The target is a bacterial protein annotated as "transposase and inactivated derivatives", possibly a single domain of it: MNIFYLDPDPIRCAIFHGNKHVVKMILEYSQLLCAAHHLCDNVLCDDERAVLYKCTHQNHPCAVWVRGSKSHYDWLYRLFIALCDEYTHRYGKVHLTDQKLRHILLNCPISTDTPFIAPPQVMPDEYQGDDTVDAYRTYYRCGKADILAYTNRPTPDWL

The starting binder is a 90-residue minibinder: SKQKELIKKLKDEDEDFFAFIIQFYQVIEQSDSEISAKEFFKEAVDELRENGFDDKAKLIKENVENVDEFMEDFQEVGREILDELDGDDQ

Predicted structure:
């Protein structure tokens, strides 16, 4: 589980995700947002809660980061919807998680609102560094190159 | 098996179907409910139709003889894809 922090702007961050990560990470980012709903304030009705993905990996650094501040949840939600839009742009279809959770996850269950900090670096130690964007871009370039492809989008210039 | 080979052939021929396998496997795995092989097969066929894969839904429905084996084969393919994408992720 990683938050691939490829740019501080969530829309640009989404555009930089490779095709297969767009598909995979829509669900995985939604898992982090769902975990916040299980562990934090109840802001959903029973029917909405029934649709949530199960709470897994609640002690993972990324899951802790998401529920640590409203600013973190909201940033990740913006990335999530940008990826959903990116999937539709690249594949011409609506992702199954988008269909289920786009509107439900708009409701932030976190009232603590501390200033935004970059997500944790949880990639292998050899790619970690002082700047989180540079670290995740290096991970993409050096550790994920074999799975990267971009349909209807230019390859990022920093690869 | 013939069923696993069919699933692999369809995903190799169609990037959109490859993307659907990932999604469907992930969604099923994240649900709290247990699912029978008959329910899994029905949901797979129905979701394929609803998401514009009528031709794949038809091929799967016509060529699957054992729904238990289909569920195991589908889940194995989905798991293999996700493991390859995860690589060294923590």
């Amino acid at each position: 589980m990683n938050i691939f922090y490829l740019d501080p702007d969530p829309i640009r961050c989404a555009i930089f995700h490779g095709n297969k990560h767009v598909v995979k990470m829509i669900l995985e980012y939604s898992q982090l947002l769902c975990a916040a709903h299980h562990l934090c304030d109840n802001v959903l009705c029973d029917d909405e809660r029934a649709v949530l993905y199960k709470c897994t990996h609640q002690n993972h650094p990324c899951a802790v980061w998401v529920r640590g501040s409203k600013s973190h949840y909201d940033w990740l939600y913006r990335l999530f919807i940008a990826l959903c839009d990116e999937y539709t742009h690249r594949y011409g279809k609506v992702h199954l998680t988008d269909q289920k959770l786009r509107h439900i996850l708009l409701n932030c269950p976190i009232s603590t609102d501390t200033p935004f900090i970059a997500p944790p670096q949880v990639m292998p130690d050899e790619y970690q560094g002082d700047d989180t964007v540079d670290a995740y871009r290096t991970y993409y370039r050096c550790g994920k190159a074999d799975i990267l492809a971009y349909t209807n989008r230019p390859t990022p210039d920093w690869l | 098996s013939k069923q696993k080979e069919l699933i692999k052939k369809l995903k190799d021929e169609d990037e959109d179907f490859f993307a659907f396998i990932i999604q469907f496997y992930q969604v099923i795995e994240q649900s709290d409910s247990e699912i029978s092989a008959k329910e899994f097969f029905k949901e797979a066929v129905d979701e394929l139709r609803e998401n514009g894969f009528d031709d794949k839904a038809k091929l799967i429905k016509e060529n699957v003889e054992n729904v238990d084996e289909f569920m195991e084969d589908f889940q194995e393919v989905g798991r293999e894809i996700l493991d390859e994408l995860d690589g060294d992720d923590q």

The binder's helix 2 lies across target Val23, Leu27 and Leu96, near Tyr87 and Tyr91. Its helix 5 and tail meet target Lys20, Lys24 and Lys144. All structures here are computed, and every verdict rests on a predicted interface score, with no affinity measured. Each trial swaps binder residues in the baseline, the best design so far.

Trial 1. What does Gln30→Met + Ser31→Gln do?

Result: A predicted gain, and both swaps join the baseline. At the end of helix 2, Met30 gives up a hydrogen bond to target Gln31 but still rests against target Leu27, Gln31 and Tyr53. It adds packing and a backbone hydrogen bond with target Lys54, which binder Asp32 now also touches. The new glutamine only grazes the target, so methionine's flexible, nonpolar chain is the likelier contributor.

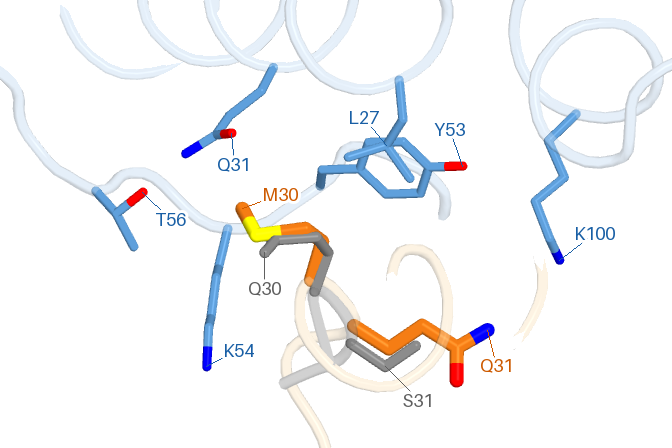
Gln30→Met + Ser31→Gln near target Leu27, Gln31, Tyr53 and Lys54, with old side chains gray, new ones orange and target residues blue. In every panel, a dashed line is a polar contact in that particular model; the text counts only contacts that most of the models share.

Trial 2. How does Gln23→Glu + Phe24→Tyr + Leu82→Trp fare?

Result: It is far inferior by the score. Previously, Gln23 hydrogen-bonded to target Tyr87 and the Leu96 backbone, Phe24 leaned on target Leu96, and Leu82 on target Lys24. The variant cannot be placed reliably, so no contacts explain the loss.

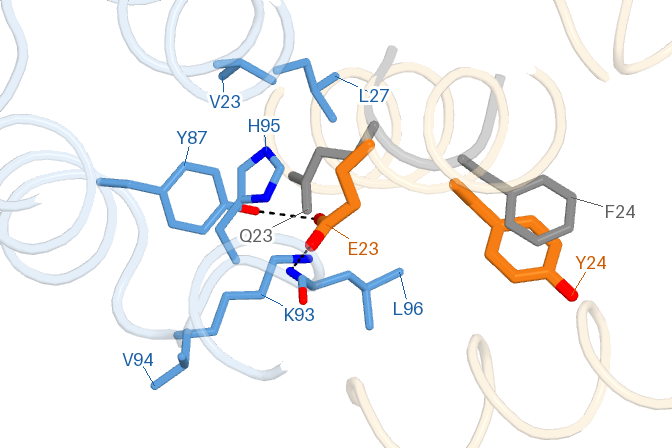
Gln23→Glu + Phe24→Tyr beside target Val23, Tyr87, His95 and Leu96.

Trial 3. What follows from Ile22→Ala + Asn51→Tyr?

Result: The pair is expected to hurt. Tyr51, in helix 3, reaches much further than asparagine, hydrogen-bonding to target Tyr87, Lys93 and Val94. Ala22, however, scarcely reaches target Val23, which isoleucine covered. That lost nonpolar contact may outweigh the additions.

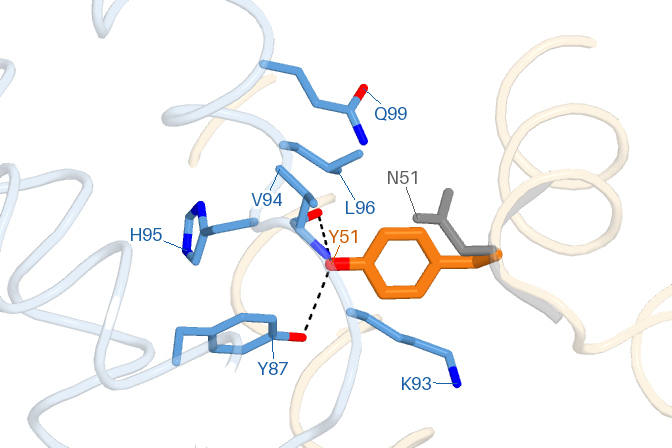
Asn51→Tyr among target Tyr87, Lys93, Val94 and Leu96.

Trial 4. How does Gln3→Tyr + Asn51→Arg compare?

Result: This design is superior by the score, and both swaps are kept. Position 3 has no lasting target contact either way. Arg51 replaces glancing contacts with hydrogen bonds to target Tyr87 and the Val94 backbone, and lies along target Lys93. Binder Glu47 also settles against target Leu96. Arginine's reach and hydrogen-bond donors probably account for the gain.

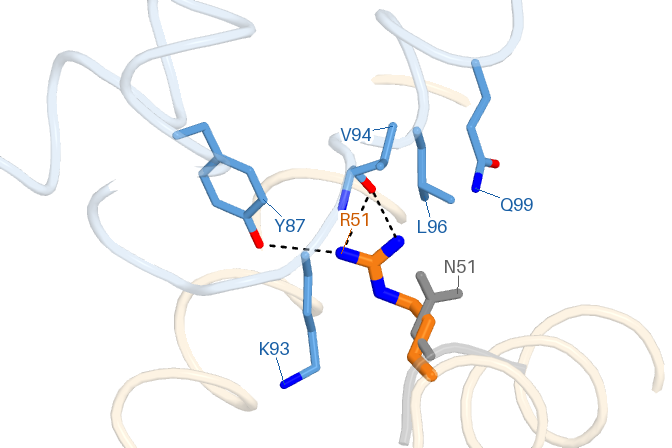
Asn51→Arg with target Tyr87, Lys93 and Val94.

Trial 5. What about Arg51→His + Gln90→Leu?

Result: A predicted loss. The shorter His51 keeps the bond to the target's Val94 backbone but loses the one to Tyr87. Terminal Leu90 only brushes the target, and neighbouring Asp89 loses its bond to target Asn2. Either swap could be responsible.

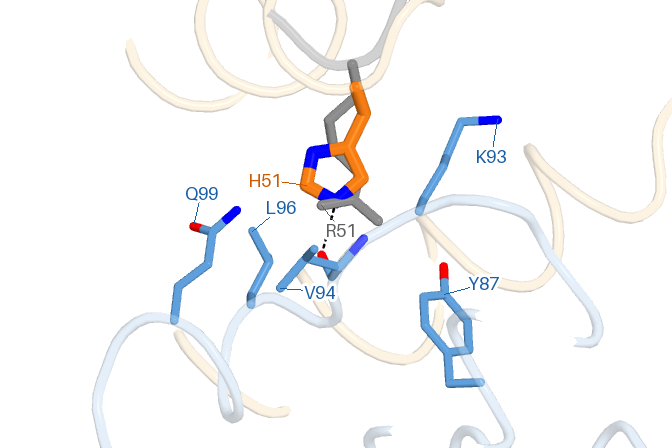
Arg51→His near target Tyr87, Lys93, Val94 and Leu96.

Trial 6. Where does Ala19→Gly + Leu85→Val lead?

Result: To a large predicted loss. Gly19 lacks the methyl group that sat against target Val23 and Tyr91, and glycine tends to destabilize helices. In helix 5, Val85 still meets target Lys20 but falls short of Lys24 and Ile147. Both swaps remove nonpolar packing, a plausible cause.

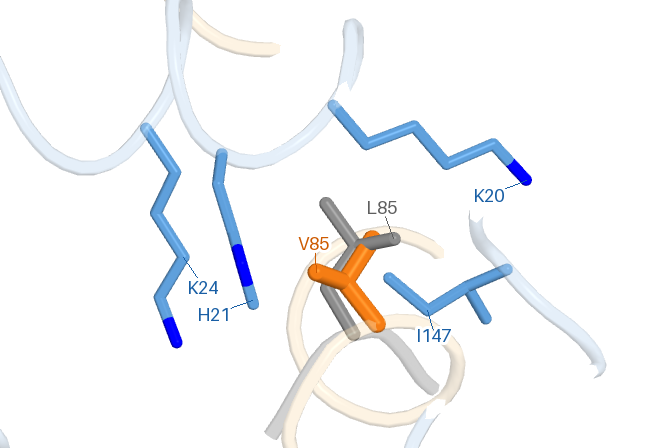
Leu85→Val beside target Lys20, His21, Lys24 and Ile147.

Trial 7. What is the effect of Met30→Leu + Asp89→Gly?

Result: It is expected to hurt badly. Leu30 reproduces methionine's contacts. Gly89, in the tail, forfeits a salt bridge with target Lys144 and hydrogen bonds to target Asn2 and Tyr139. This points to the missing carboxylate as the main cost.

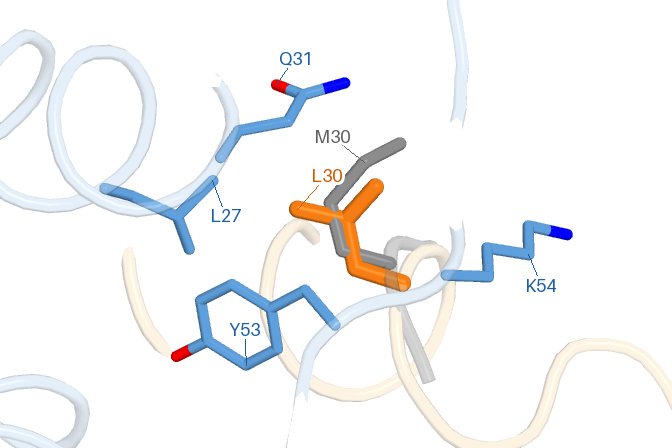
Met30→Leu against target Leu27, Gln31, Tyr53 and Lys54.

Trial 8. How does Asp16→Glu + Ala19→Glu turn out?

Result: The variant is inferior by the score. Glu16 preserves the salt bridge with target Lys93, though binder Phe53 loses touch with that lysine. Glu19 keeps target Val23 but loses Tyr91. A long, charged side chain may suit this nonpolar spot poorly.

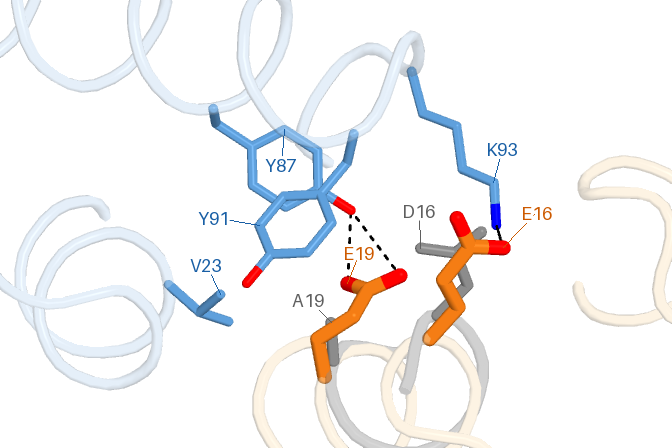
Asp16→Glu + Ala19→Glu near target Val23, Tyr87, Tyr91 and Lys93.

Trial 9. What comes of Gln23→Glu + Gln26→Ser + Ile35→Leu?

Result: A steep predicted loss. Glu23 retains glutamine's hydrogen bonds in the model, Ser26 drops a bond to the target's Lys24 backbone, and position 35 stays out of contact. Binder Glu47, Arg51 and Phe53 each lose a contact along target Lys93 to Leu96. Burying a charge at 23 may unsettle that stretch.

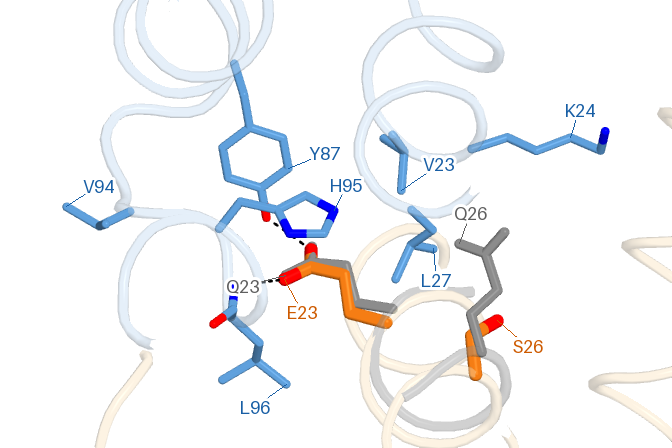
Gln23→Glu + Gln26→Ser with target Lys24, Leu27, Tyr87 and Leu96.

Trial 10. What happens with Ser1→Gly + Gln26→Ser + Met71→Ala?

Result: The combination is expected to help, and all three swaps enter the baseline. Positions 1 and 71 make no stable target contact. Ser26 again gives up the bond to target Lys24 while staying against Leu27. Binder Gln23 gains packing on target Val23, and Arg51 on target Leu96, perhaps reflecting a closer fit. Since Ser26 is tolerated here, Glu23 becomes the stronger suspect in trial 9.

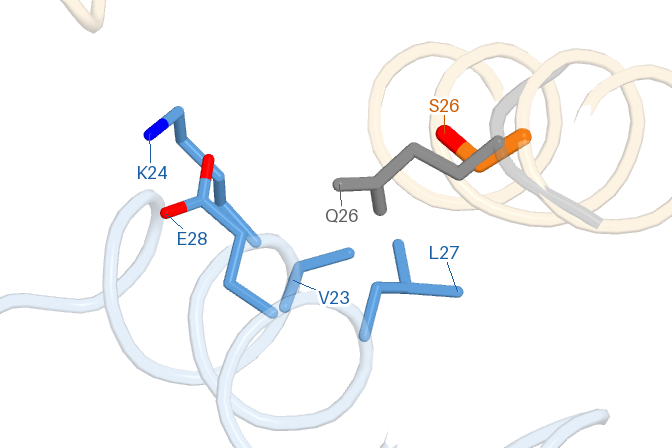
Gln26→Ser beside target Val23, Lys24, Leu27 and Glu28.

Trial 11. How does Ala19→Leu + Gln23→Glu + Glu47→Thr perform?

Result: By the score, it is far inferior. Leu19 touches the same target residues as alanine. Glu23 keeps its hydrogen bonds but no longer packs against target Val23 or Leu96, and the short Thr47 also pulls away from Leu96. Thinner coverage of this nonpolar patch may contribute.

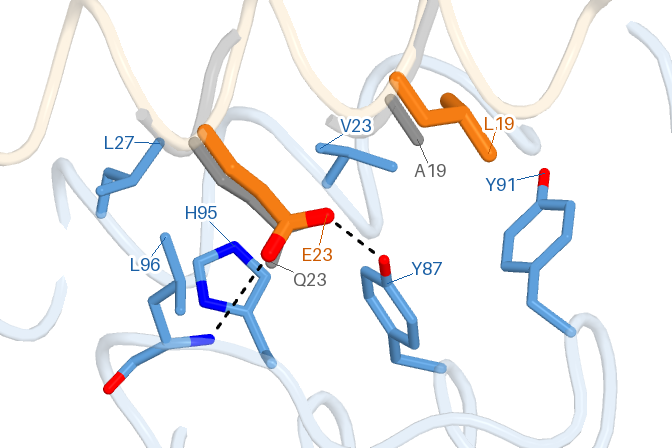
Ala19→Leu + Gln23→Glu near target Val23, Tyr87, Tyr91 and Leu96.

Trial 12. What does Ala19→Leu + Leu82→Trp bring?

Result: A large predicted loss. Leu19 keeps alanine's partners, and Trp82 spreads from target Lys24 onto Leu27 and Glu28. Yet binder Phe18 leaves target Lys20, Ile22 leaves target Val23, and Asp16 loses its salt bridge. The added bulk may prop helix 2 away from the surface.

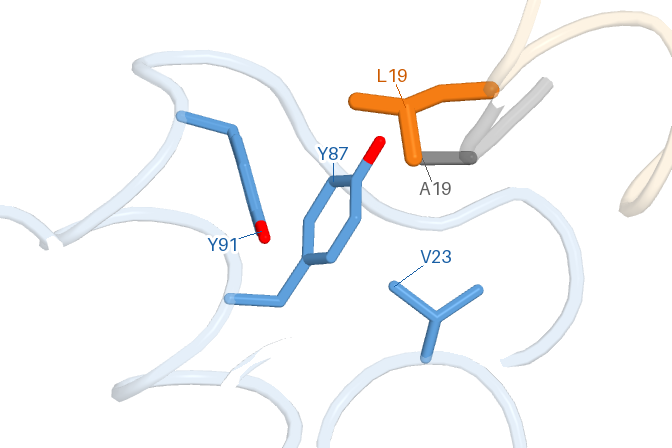
Ala19→Leu against target Val23, Tyr87 and Tyr91.

Trial 13. What is the verdict on Gln23→Met + Met30→Glu + Arg51→Asp?

Result: These swaps are expected to hurt considerably. Met23 cannot make glutamine's hydrogen bonds, and the short Asp51 loses arginine's bonds to target Tyr87 and Val94. Neither position now bonds to Tyr87. Glu30 trades the backbone bond with target Lys54 for one to target Gln31. The dismantled polar network is a likely cause.

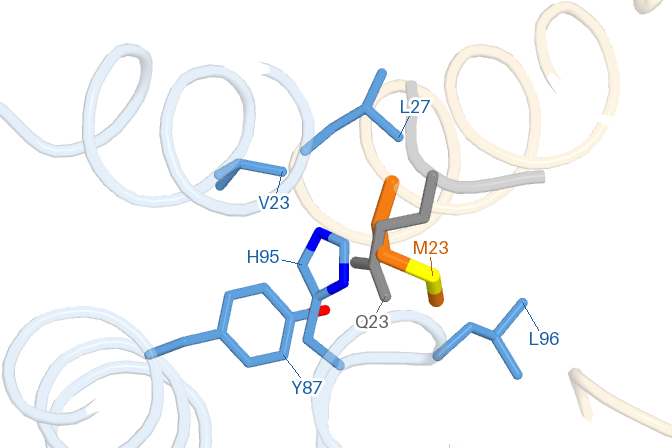
Gln23→Met among target Val23, Tyr87, His95 and Leu96.

Trial 14. How does Ala19→Leu + Gln23→Glu do as a pair?

Result: The predicted loss is large, so trial 11's drop did not require Thr47. Leu19 again adds no partner. Glu23 holds target Tyr87 but loses the bond to the Leu96 backbone, while Arg51 lets go of target Val94 and Leu96. Unlike glutamine's amide, a charged carboxylate cannot donate a hydrogen bond, which may matter here.

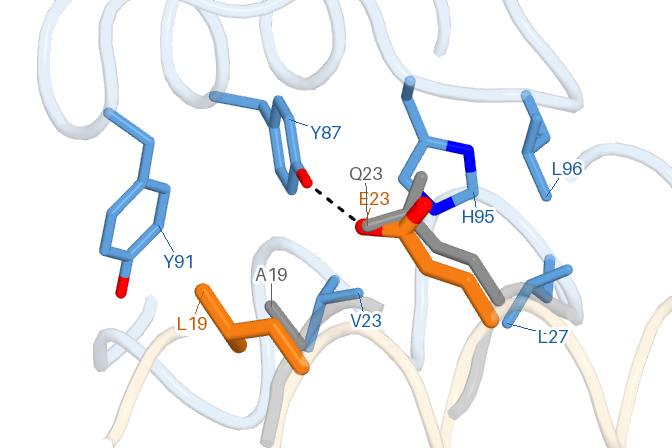
Ala19→Leu + Gln23→Glu with target Val23, Tyr87, His95 and Leu96.

Trial 15. And Gln23→Glu + Leu82→Trp?

Result: It too is far inferior by the score. Trp82 broadens its contact as before, and Glu23 keeps both hydrogen bonds but loses target Val23. Arg51 again releases target Val94 and Leu96, and Phe53 releases target Lys93. This pattern recurs with different partner swaps, implicating Glu23, although it is never tested alone.

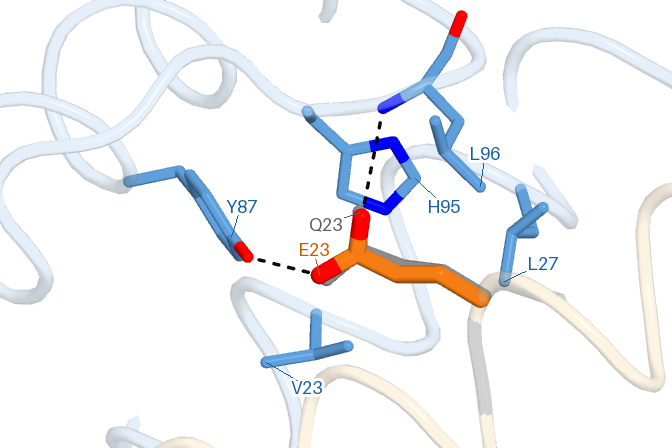
Gln23→Glu beside target Val23, Tyr87, His95 and Leu96.

Trial 16. What does Val27→Gln + Met30→Tyr + Leu85→Thr yield?

Result: A heavy predicted loss. Gln27 turns valine's packing on target Tyr53 and Lys100 into hydrogen bonds. Thr85 bonds to target His21 and Lys24 but loses its backbone bond to Lys144. Tyr30 loses target Leu27, and binder Ala19 loses target Tyr91. The new hydrogen bonds may not repay the cost of stripping water from polar groups and losing nonpolar contact.

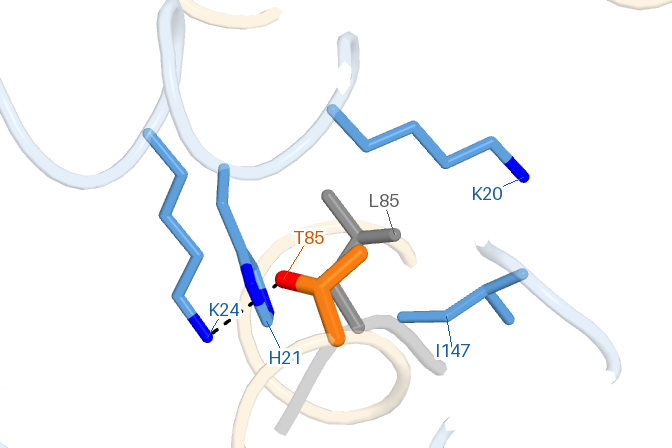
Leu85→Thr near target Lys20, His21, Lys24 and Ile147.

Trial 17. How does Phe18→Ala + Phe53→Leu + Asp86→Glu compare?

Result: It is expected to hurt substantially. Ala18 and Leu53 lose the contacts their rings made with target Lys20 and Lys93, respectively. Glu86 keeps the salt bridge with target Lys24 and, like aspartate, sits near the negative target Glu28. The missing rings, which can shelter lysine's hydrocarbon stem, are the likelier cause.

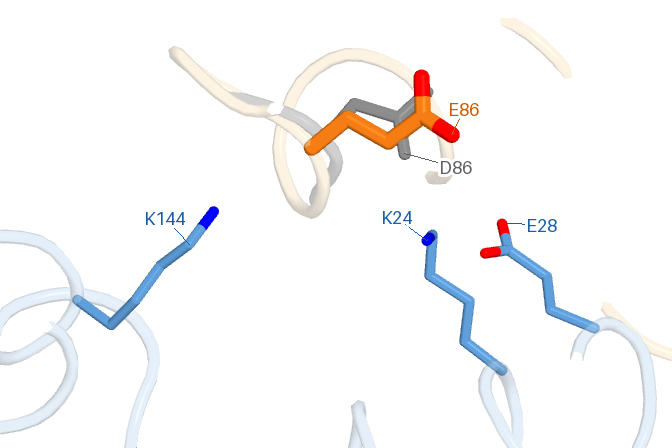
Asp86→Glu with target Lys24, Glu28 and Lys144.

The best design overall comes from trial 10 and carries the swaps of trials 1, 4 and 10. It is far superior to the start by the score, with a confidently predicted interface: GKYKELIKKLKDEDEDFFAFIIQFYSVIEMQDSEISAKEFFKEAVDELRERGFDDKAKLIKENVENVDEFAEDFQEVGREILDELDGDDQ

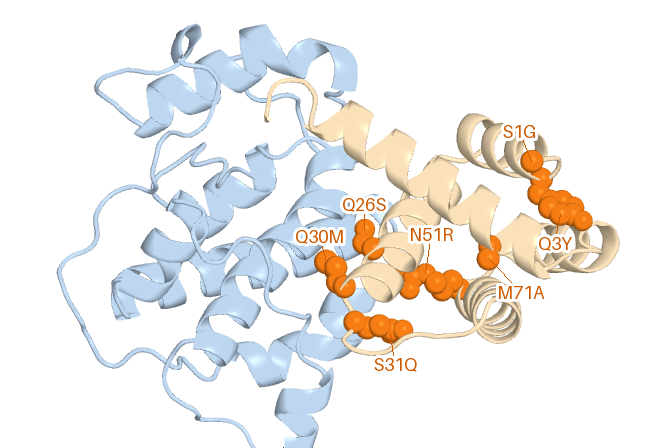
The final complex, with the target pale blue, the binder pale orange and side chains that differ from the start as orange spheres.

Swaps always came in groups, so preferences at single positions are inferences. The predictions favor a close-fitting helix 2 over target Val23, Leu27, Tyr53 and Leu96: small Ala19, nonpolar Ile22 and Val27, and flexible Met30, with serine sufficient at 26. They favor neutral Gln23 and long Arg51 to hydrogen-bond with target Tyr87 and the nearby backbone.

The target's lysines appear to want both packing and opposite charge. Binder Phe18, Phe53, Leu82 and Leu85 cover target Lys20, Lys24 and Lys93, while Asp16, Asp86 and Asp89 pair with target Lys93, Lys24 and Lys144, respectively.

The predictions argue against glutamate at 23, replacing Ala19, tryptophan at 82, trimming the nonpolar contacts and removing the acid at 89. Extra contacts at one position are not expected to help when the rest of the interface loosens.